# Recognizing a helical surface on a Listeria cyclic nucleotide-binding domain protein

A protein surface that mixes oily and charged groups poses two problems at once. A partner must cover the nonpolar side chains, yet leave the neighboring polar ones with water or a suitable counterpart. The target here, a cyclic nucleotide-binding domain-containing protein from Listeria, presents such a surface, mostly on helices. All structures and effects described are computed predictions, and no binding has been measured.

Target sequence: MNELKKKFFPCFMDHQNFLSYAKLVYLSKNERFTPCQDRLYLIDEGVFYWEFSAKKYHAFIGEGDYFGFDSEEKKSYKPVTDAVLWEIPLSFIHDNCPVSVLAEITYRDTARYERWQGLEEKRKRATQEGIWCLALRMQQTRQQREAFDDHDFFQLFSETSLTDKEKEKFLLYLINQCIVLKAEQIYVLSYVNLSEHIEEMLGF

The starting design, an 84-residue minibinder: SRPVRELEEFVRENKDLEVPELYEELKRFLKEYYRENPDVTVDEVEEMREMVKEEMPEYFSDDVVFEIMTIVGFVYFLVQAERQ

The two are predicted to dock like this:
């Protein structure tokens, strides 16, 4: 997370003219921010939602991450917390940075894209394992729907390799797909909607 | 078991297919097999999935192995749903 800051930023801060070129930028949560194309933005504090809108790729980036100067595609960066950035001119970077810093900056979006693809595959596998568990329950009960309290619902996944975070995301997925209805402390699982969703997943 | 042997034979005969064609042939094979063999149990389907997990990494990447396991299980439940 702090790779650029840890690896290269001390060299920037030690440069006698750094503070005459760089400045701190303060942003409030959800403040609209348009980066200048001739600047690098190093995240000192806070978290940004990064989105590659034409391709629907997204990530959260935080302390030690960087963005900016990329003009090839429309990208958006939204602070999801209060945030502090160092705004560093590309001219300072070109004049004063090791070639390794320039190389790292050049391929950062490729690295983010590859990480996002890995997270998507992991989410797909977790979803499929969760659906399998529900399908086993469907076979056992032979009912069109079943109601659970919070504890009993999450016990359905107790013998899986799913993490607590994966279980939470899977529940949101089920609700979004209308497989589960949540009313207060009760989850209603629709086996009819589960079966229809399985047909869609298989391409039938 | 018999379902495990049938799946093992299917994979042996079809391991050289391109992945998209392998998935489509597998779905067709399993749909027909489960329809013709309504006495296949959930336990036997779990055995089929375990066989895939244990044996198919020799032939396929982790992603392909996982997808085969998914198809084995999901097609079973769709065929069972037809009977209700």
């Amino acid at each position: 997370m702090n790779e650029l800051k840890k690896k290269f930023f001390p060299c920037f801060m030690d440069h006698q003219n750094f503070l005459s070129y760089a400045k701190l930028v303060y942003l409030s949560k959800n403040e609209r921010f348009t980066p200048c194309q001739d600047r690098l933005y190093l995240i000192d504090e806070g978290v940004f939602y990064w989105e590659f809108s034409a391709k629907k790729y997204h990530a959260f980036i935080g302390e030690g991450d960087y963005f900016g100067f990329d003009s090839e595609e429309k990208k958006s960066y939204k602070p999801v917390t209060d945030a502090v950035l160092w705004e560093i001119p590309l001219s300072f970077i070109h004049d004063n940075c090791p070639v390794s810093v320039l190389a790292e900056i050049t391929y950062r979006d490729t690295a983010r894209y590859e990480r996002w693809q890995g997270l998507e595959e992991k989410r797909k596998r977790a979803t499929q394992e969760g659906i399998w568990c529900l399908a086993l329950r469907m076979q056992q009960t032979r009912q069109q729907r079943e109601a659970f309290d919070d504890h009993d619902f999450f016990q359905l996944f107790s013998e899986t390799s799913l993490t607590d975070k994966e279980k939470e995301k899977f529940l949101l997925y089920l609700i979004n797909q209308c497989i589960v209805l949540k009313a207060e402390q009760i989850y209603v699982l629709s086996y009819v909607n589960l079966s229809e969703h399985i047909e869609e997943m298989l391409g039938f | 078991s018999r379902p495990v042997r049938e799946l093992e034979e299917f994979v042996r005969e079809n391991k050289d297919l391109e992945v998209p064609e392998l998935y489509e042939e597998l779905k067709r094979f399993l749909k027909e097999y489960y329809r013709e063999n309504p006495d296949v149990t959930v336990d036997e389907v779990e055995e089929m999935r375990e066989m895939v997990k244990e044996e198919m990494p020799e032939y396929f990447s982790d992603d392909v192995v996982f997808e085969i396991m998914t198809i084995v299980g999901f097609v079973y439940f769709l065929v069972q749903a037809e009977r209700q």

The binder meets the target mainly through its fourth helix, supported by the second and third. Each step alters the working design, meaning the best so far, and is judged against it.

## The nonpolar patch and its borders

Step 1 changes the binder's aspartate 62 to glycine and phenylalanine 74 to threonine. The bottom line is poorer predicted binding. Phe74, on helix 4, lies against the target's Gln128, Ile131, Trp132, Ile198, Met201 and Leu202, whereas Asp62 only grazes target Arg125. The variant has no reliable modelled placement. Threonine is probably too small to replace the ring, though glycine may also loosen the helix.

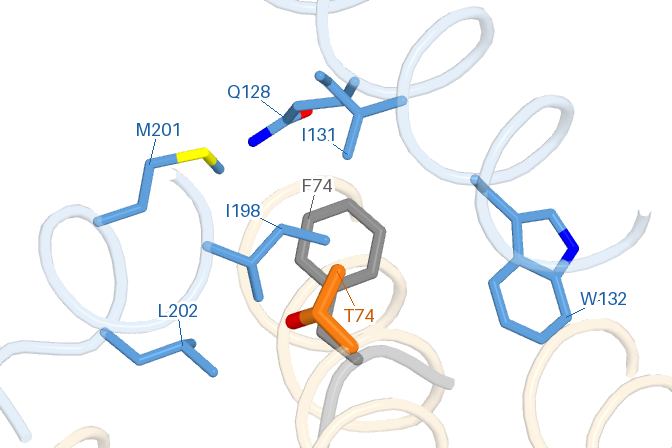
Phenylalanine 74 to threonine near target Ile131, Trp132 and Leu202, with the old side chain gray, the new one orange and target residues blue. In every panel, a dashed line is a polar contact in that particular model; the text follows the consensus of the predictions, so the two can differ.

After step 2, lysine 27 to glutamine and aspartate 63 to leucine, the binder is predicted to bind more loosely. Lys27, on helix 2, hydrogen-bonds to the backbone of target Leu202 and rests against that residue and Phe204. Asp63 forms a salt bridge with target Arg125, close to the like-charged Glu121. Both changes remove a charge, and with the new complex uncertain, either could be responsible.

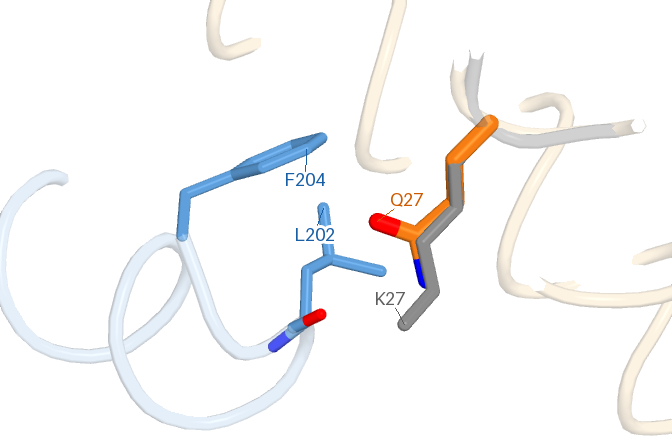
Lysine 27 to glutamine, overlaid on the earlier design's pose, beside target Leu202 and Phe204.

Step 3, lysine 27 to leucine with phenylalanine 66 to leucine, yields a much looser binder in the prediction. No convincing arrangement emerges. Leucine's side chain cannot donate the hydrogen bond of Lys27, and it lacks the flat face that the binder's Phe66 offers to target Arg125 and Gln128. Both losses may contribute.

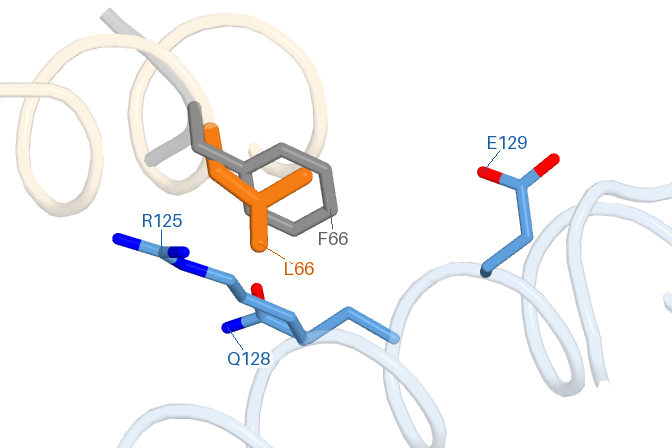
Phenylalanine 66 to leucine, with target Arg125, Gln128 and Glu129.

Under step 4, isoleucine 71 to proline and phenylalanine 74 to lysine, the interface is expected to weaken. The binder's Ile71 only brushes target Leu202, but proline tends to disrupt a helix, and lysine would bring a charge into the nonpolar surroundings of Phe74. Either could explain why the complex is no longer well defined.

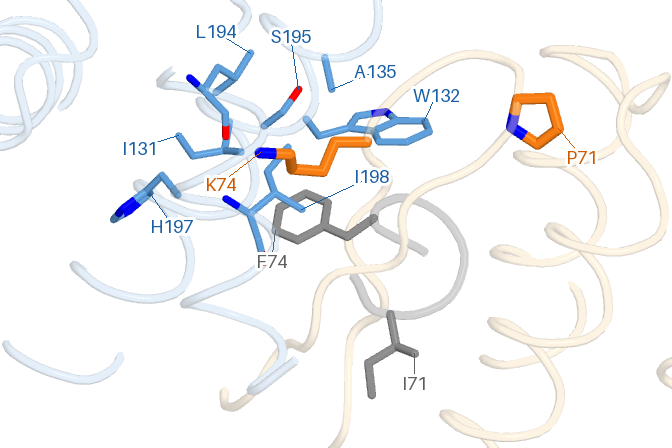
Phenylalanine 74 to lysine and isoleucine 71 to proline, overlaid on the earlier pose, near target Ile131, Trp132 and Ile198.

For step 5, lysine 27 to valine and isoleucine 71 to valine, the verdict is poorer predicted binding. Again the binder's placement is uncertain. Trimming Ile71 is chemically mild, so suspicion falls on valine's inability to hydrogen-bond to target Leu202 as Lys27 does, although the pairing prevents a firm assignment.

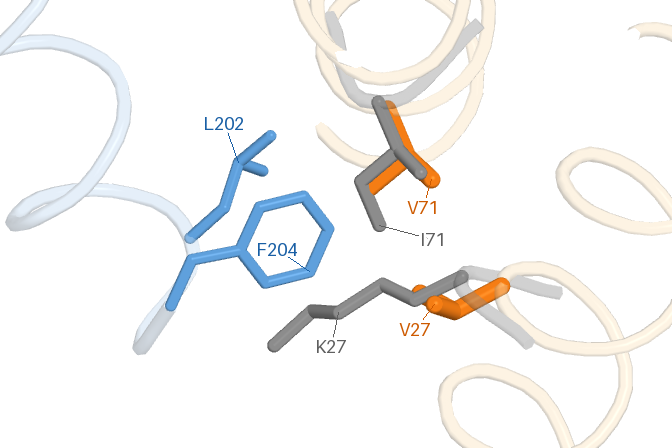
Lysine 27 and isoleucine 71, each changed to valine, with target Leu202 and Phe204.

After step 6, arginine 49 to methionine and leucine 78 to aspartate, the hold on the target is expected to be looser. The binder's Arg49, on helix 3, leans on target Trp132, while Leu78 nestles among target Ile198, Glu199, Leu202 and Phe204. No dependable complex results. A carboxylate plausibly suits neither those oily groups nor the glutamate. The starting sequence remains the working design.

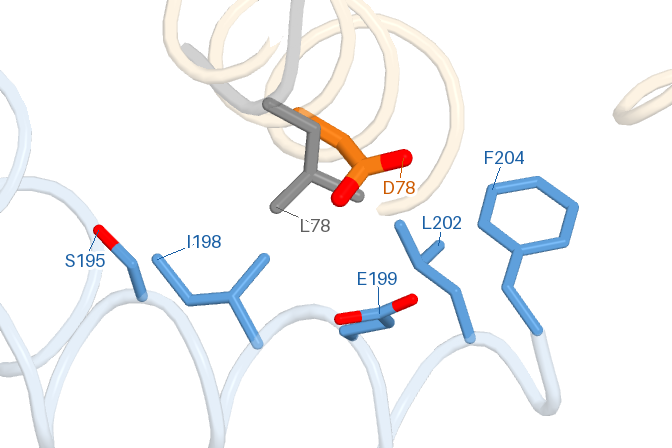
Leucine 78 to aspartate among target Ile198, Glu199, Leu202 and Phe204.

## The flanks at the target's Phe204 and Arg125

Step 7, lysine 31 to leucine with phenylalanine 66 to histidine, yields a binder predicted to be tighter. Leu31 keeps the contact with target Phe204, now without a charge. His66 stays against target Arg125 but eases off Gln128, which gains a hydrogen bond from the binder's Thr70; binder Asp63 also settles against target Glu121. Each new side chain may better match the polarity of its surroundings. Both are carried forward.

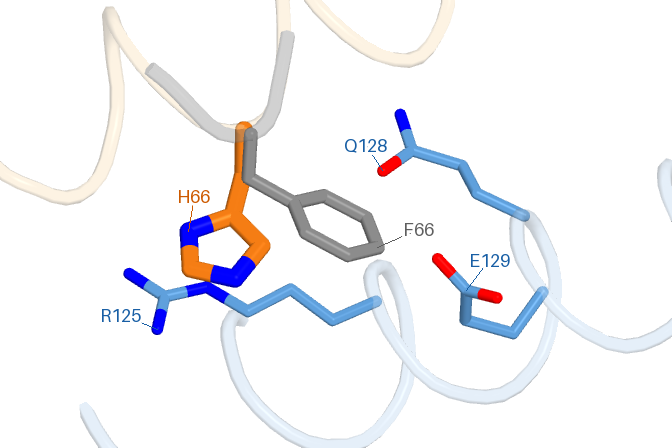
Phenylalanine 66 to histidine beside target Arg125, Gln128 and Glu129.

Under step 8, leucine 31 to glutamine and glutamate 46 to aspartate, the modelled interface becomes weaker. Gln31 still meets target Phe204, which binder Val75 now touches too. Glu46 both packs against and hydrogen-bonds to target Trp132, but aspartate, one carbon shorter, scarcely reaches it. Lost reach and added polarity at position 31 may share the cost.

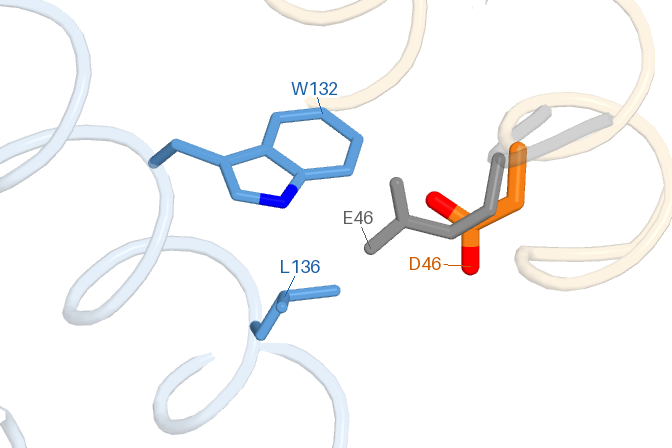
Glutamate 46 to aspartate, with target Trp132 and Leu136.

Step 9 changes leucine 7 to valine and aspartate 63 to lysine, and the net result is improved predicted binding. Position 7, on helix 1, makes no persistent target contact in either form. Lys63 gives up the salt bridge to target Arg125 but stays against Glu121, replacing a like charge with an opposite one. That may explain the gain, and would fit the lack of improvement in the neutral leucine variant of step 2. Both changes join the working design.

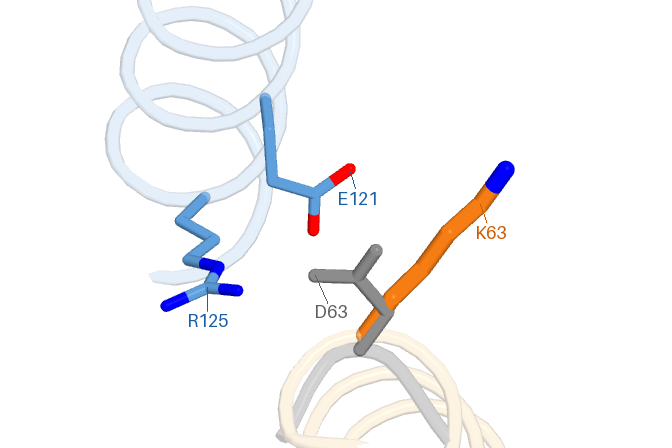
Aspartate 63 to lysine near target Glu121 and Arg125.

After step 10, leucine 31 to aspartate and aspartate 62 to asparagine, the binder is expected to bind far more loosely. In the working design, Asp62 now supplies the salt bridge to target Arg125. Asparagine removes that charge, while Asp31 would set a carboxylate beside target Phe204. Both are plausible reasons why the variant finds no secure placement.

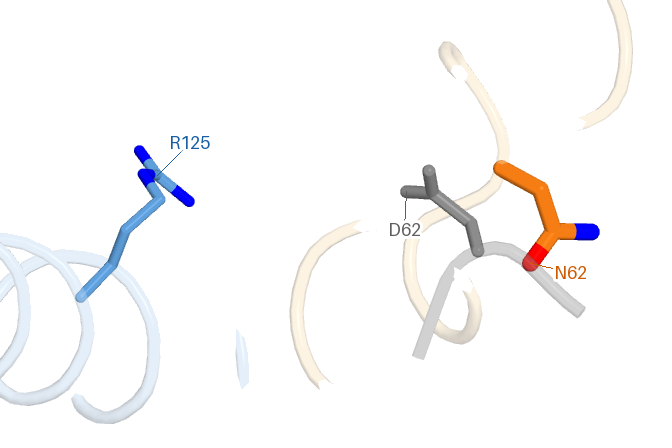
Aspartate 62 to asparagine beside target Arg125.

## Around the target's Gln128 and Trp132

Step 11, threonine 70 to arginine with glutamine 80 to asparagine, gives a much looser binder by prediction. Arg70 still touches target Gln128 but trades its hydrogen bond there for one to the backbone of Met201. Asn80 adds a hydrogen bond to target Gln139. Meanwhile the binder's Lys63, Glu67 and Val75 lose their links to target Glu121, Gln128 and Leu202, respectively. New hydrogen bonds apparently cannot offset this wider disturbance.

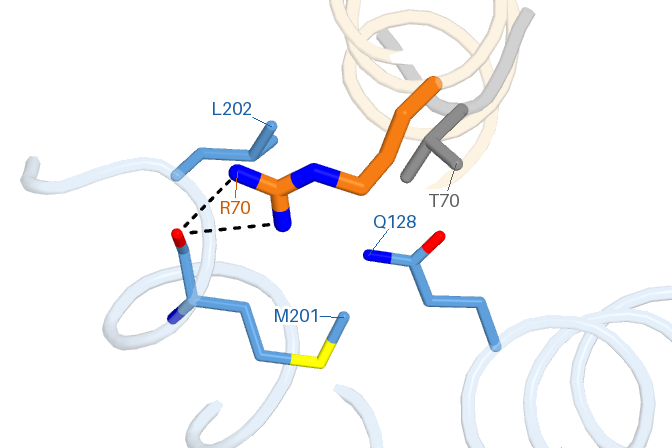
Threonine 70 to arginine, with target Gln128, Met201 and Leu202.

Under step 12, lysine 27 to arginine and phenylalanine 74 to tyrosine, the interface is predicted to weaken. Arg27 reproduces lysine's contacts. Tyr74 keeps the nonpolar neighbors and exchanges packing on target Gln128 for a hydrogen bond to its backbone. The contacts do not explain the decline; the cost of burying a hydroxyl is one possibility.

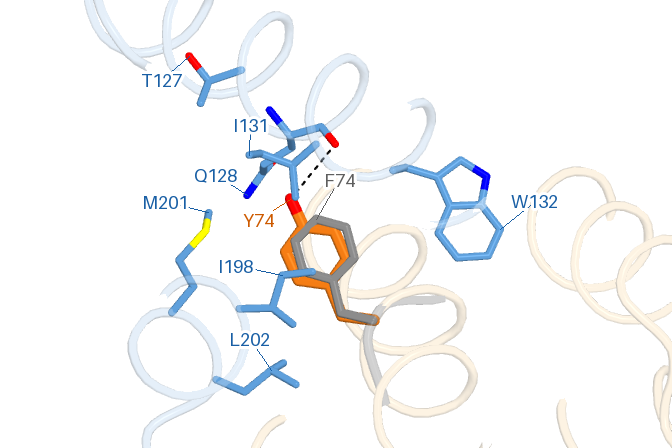
Phenylalanine 74 to tyrosine among target Gln128, Ile131, Trp132 and Met201.

For step 13, proline 57 to threonine and tyrosine 76 to tryptophan, the upshot is improved predicted binding. Position 57, in a binder loop, has no lasting target contact before or after. Tyr76 merely skims target Gln139, whereas Trp76 lies against both Gln139 and Trp132. The larger ring probably adds useful coverage, even as binder Val75 leaves target Leu202, though the loop change may also help. Both are kept.

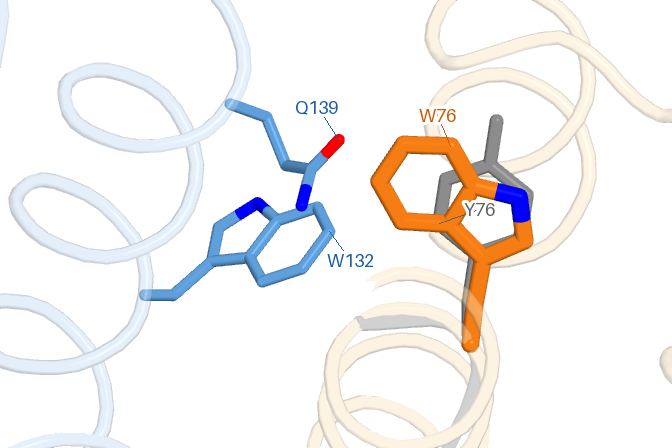
Tyrosine 76 to tryptophan, with target Trp132 and Gln139.

After step 14, threonine 70 to tyrosine and glycine 73 to leucine, the binder is predicted to bind about as before. Tyr70 gives up the hydrogen bond to target Gln128 but packs on it and Glu129. Leu73 meets target Trp132 more fully than glycine, and binder Ile71 reaches target Leu202. However, the binder's Arg49 leaves Trp132 and its Lys63 leaves Glu121. Gains and losses seem to cancel, and the working design stands.

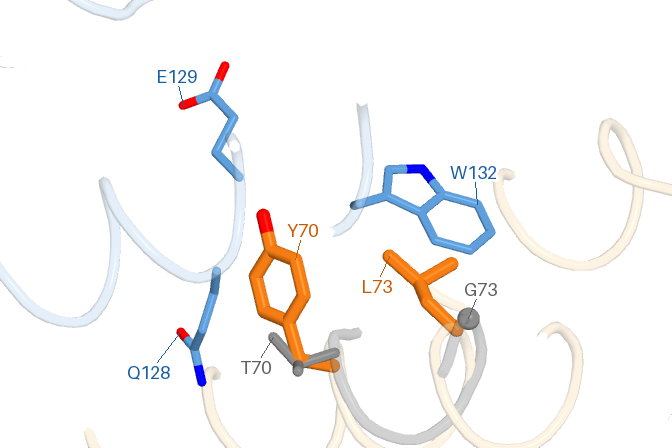
Threonine 70 to tyrosine and glycine 73 to leucine near target Gln128, Glu129 and Trp132.

Step 15, glutamate 46 to tyrosine with leucine 78 to proline, produces a looser predicted binder. Tyr46 loses glutamate's hold on target Trp132. Pro78 retains target Ile198 and Glu199 but not Leu202 or Phe204, and may distort helix 4. Nearby binder residues shift: Val75 regains Leu202 and Phe77 moves onto Trp132 and Leu136, but Trp76 leaves Trp132 and Glu67 loses its hydrogen bond to Gln128. The new contacts seem too little compensation.

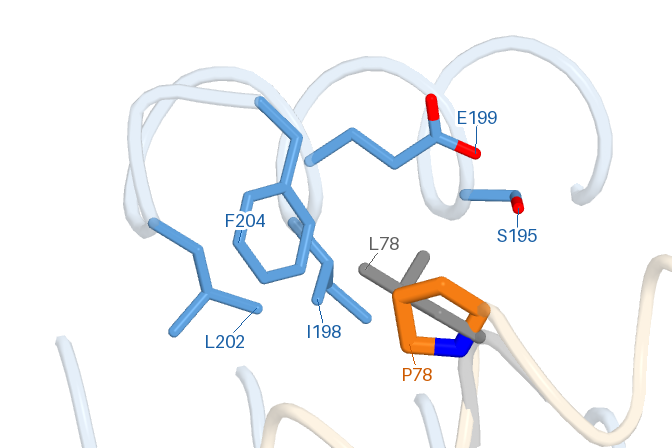
Leucine 78 to proline, with target Ile198, Glu199, Leu202 and Phe204.

## The interface as a whole

The best design is that of step 13, carrying Val7, Leu31, Thr57, Lys63, His66 and Trp76. Its interface is modelled with confidence, and it is predicted to bind far better than the start.

Final sequence: SRPVREVEEFVRENKDLEVPELYEELKRFLLEYYRENPDVTVDEVEEMREMVKEEMTEYFSDKVVHEIMTIVGFVWFLVQAERQ

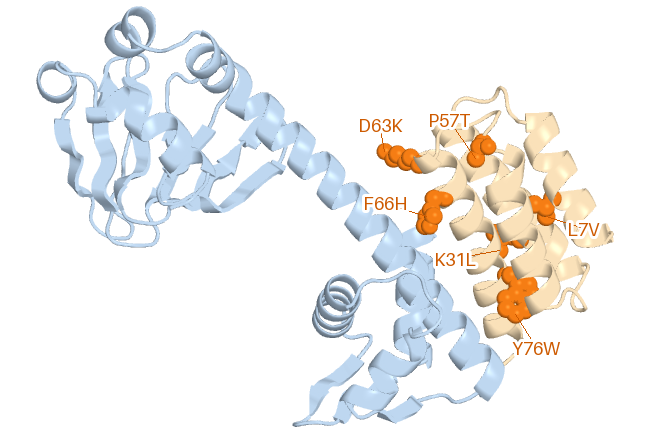
The final complex, with the target pale blue, the binder pale orange and side chains that differ from the start as orange spheres.

Since changes come in pairs, preferences at single positions are inferences. The predictions favor a nonpolar center on the binder: Phe74 and Leu78 against the target patch around Ile198 and Leu202, Phe77 beside target Ala135 and Met138, and a broad ring at 76 spanning target Trp132 and Gln139. On one flank they favor Lys27 for the backbone of target Leu202 and leucine at 31 for Phe204. Elsewhere, binder Glu46 has the length to hydrogen-bond to target Trp132, and His66, Glu67 and Thr70 provide polar partners for target Gln128. Charges are best matched locally, with the binder's Asp62, Lys63 and Glu67 near target Arg125, Glu121 and Lys124, respectively.

The predictions argue against polar or charged replacements at binder positions 31, 74 and 78, proline within helix 4, arginine at 70, and giving up Lys27, Glu46 or Asp62. They favor added bulk or hydrogen bonds only where the surrounding interface stays largely in place.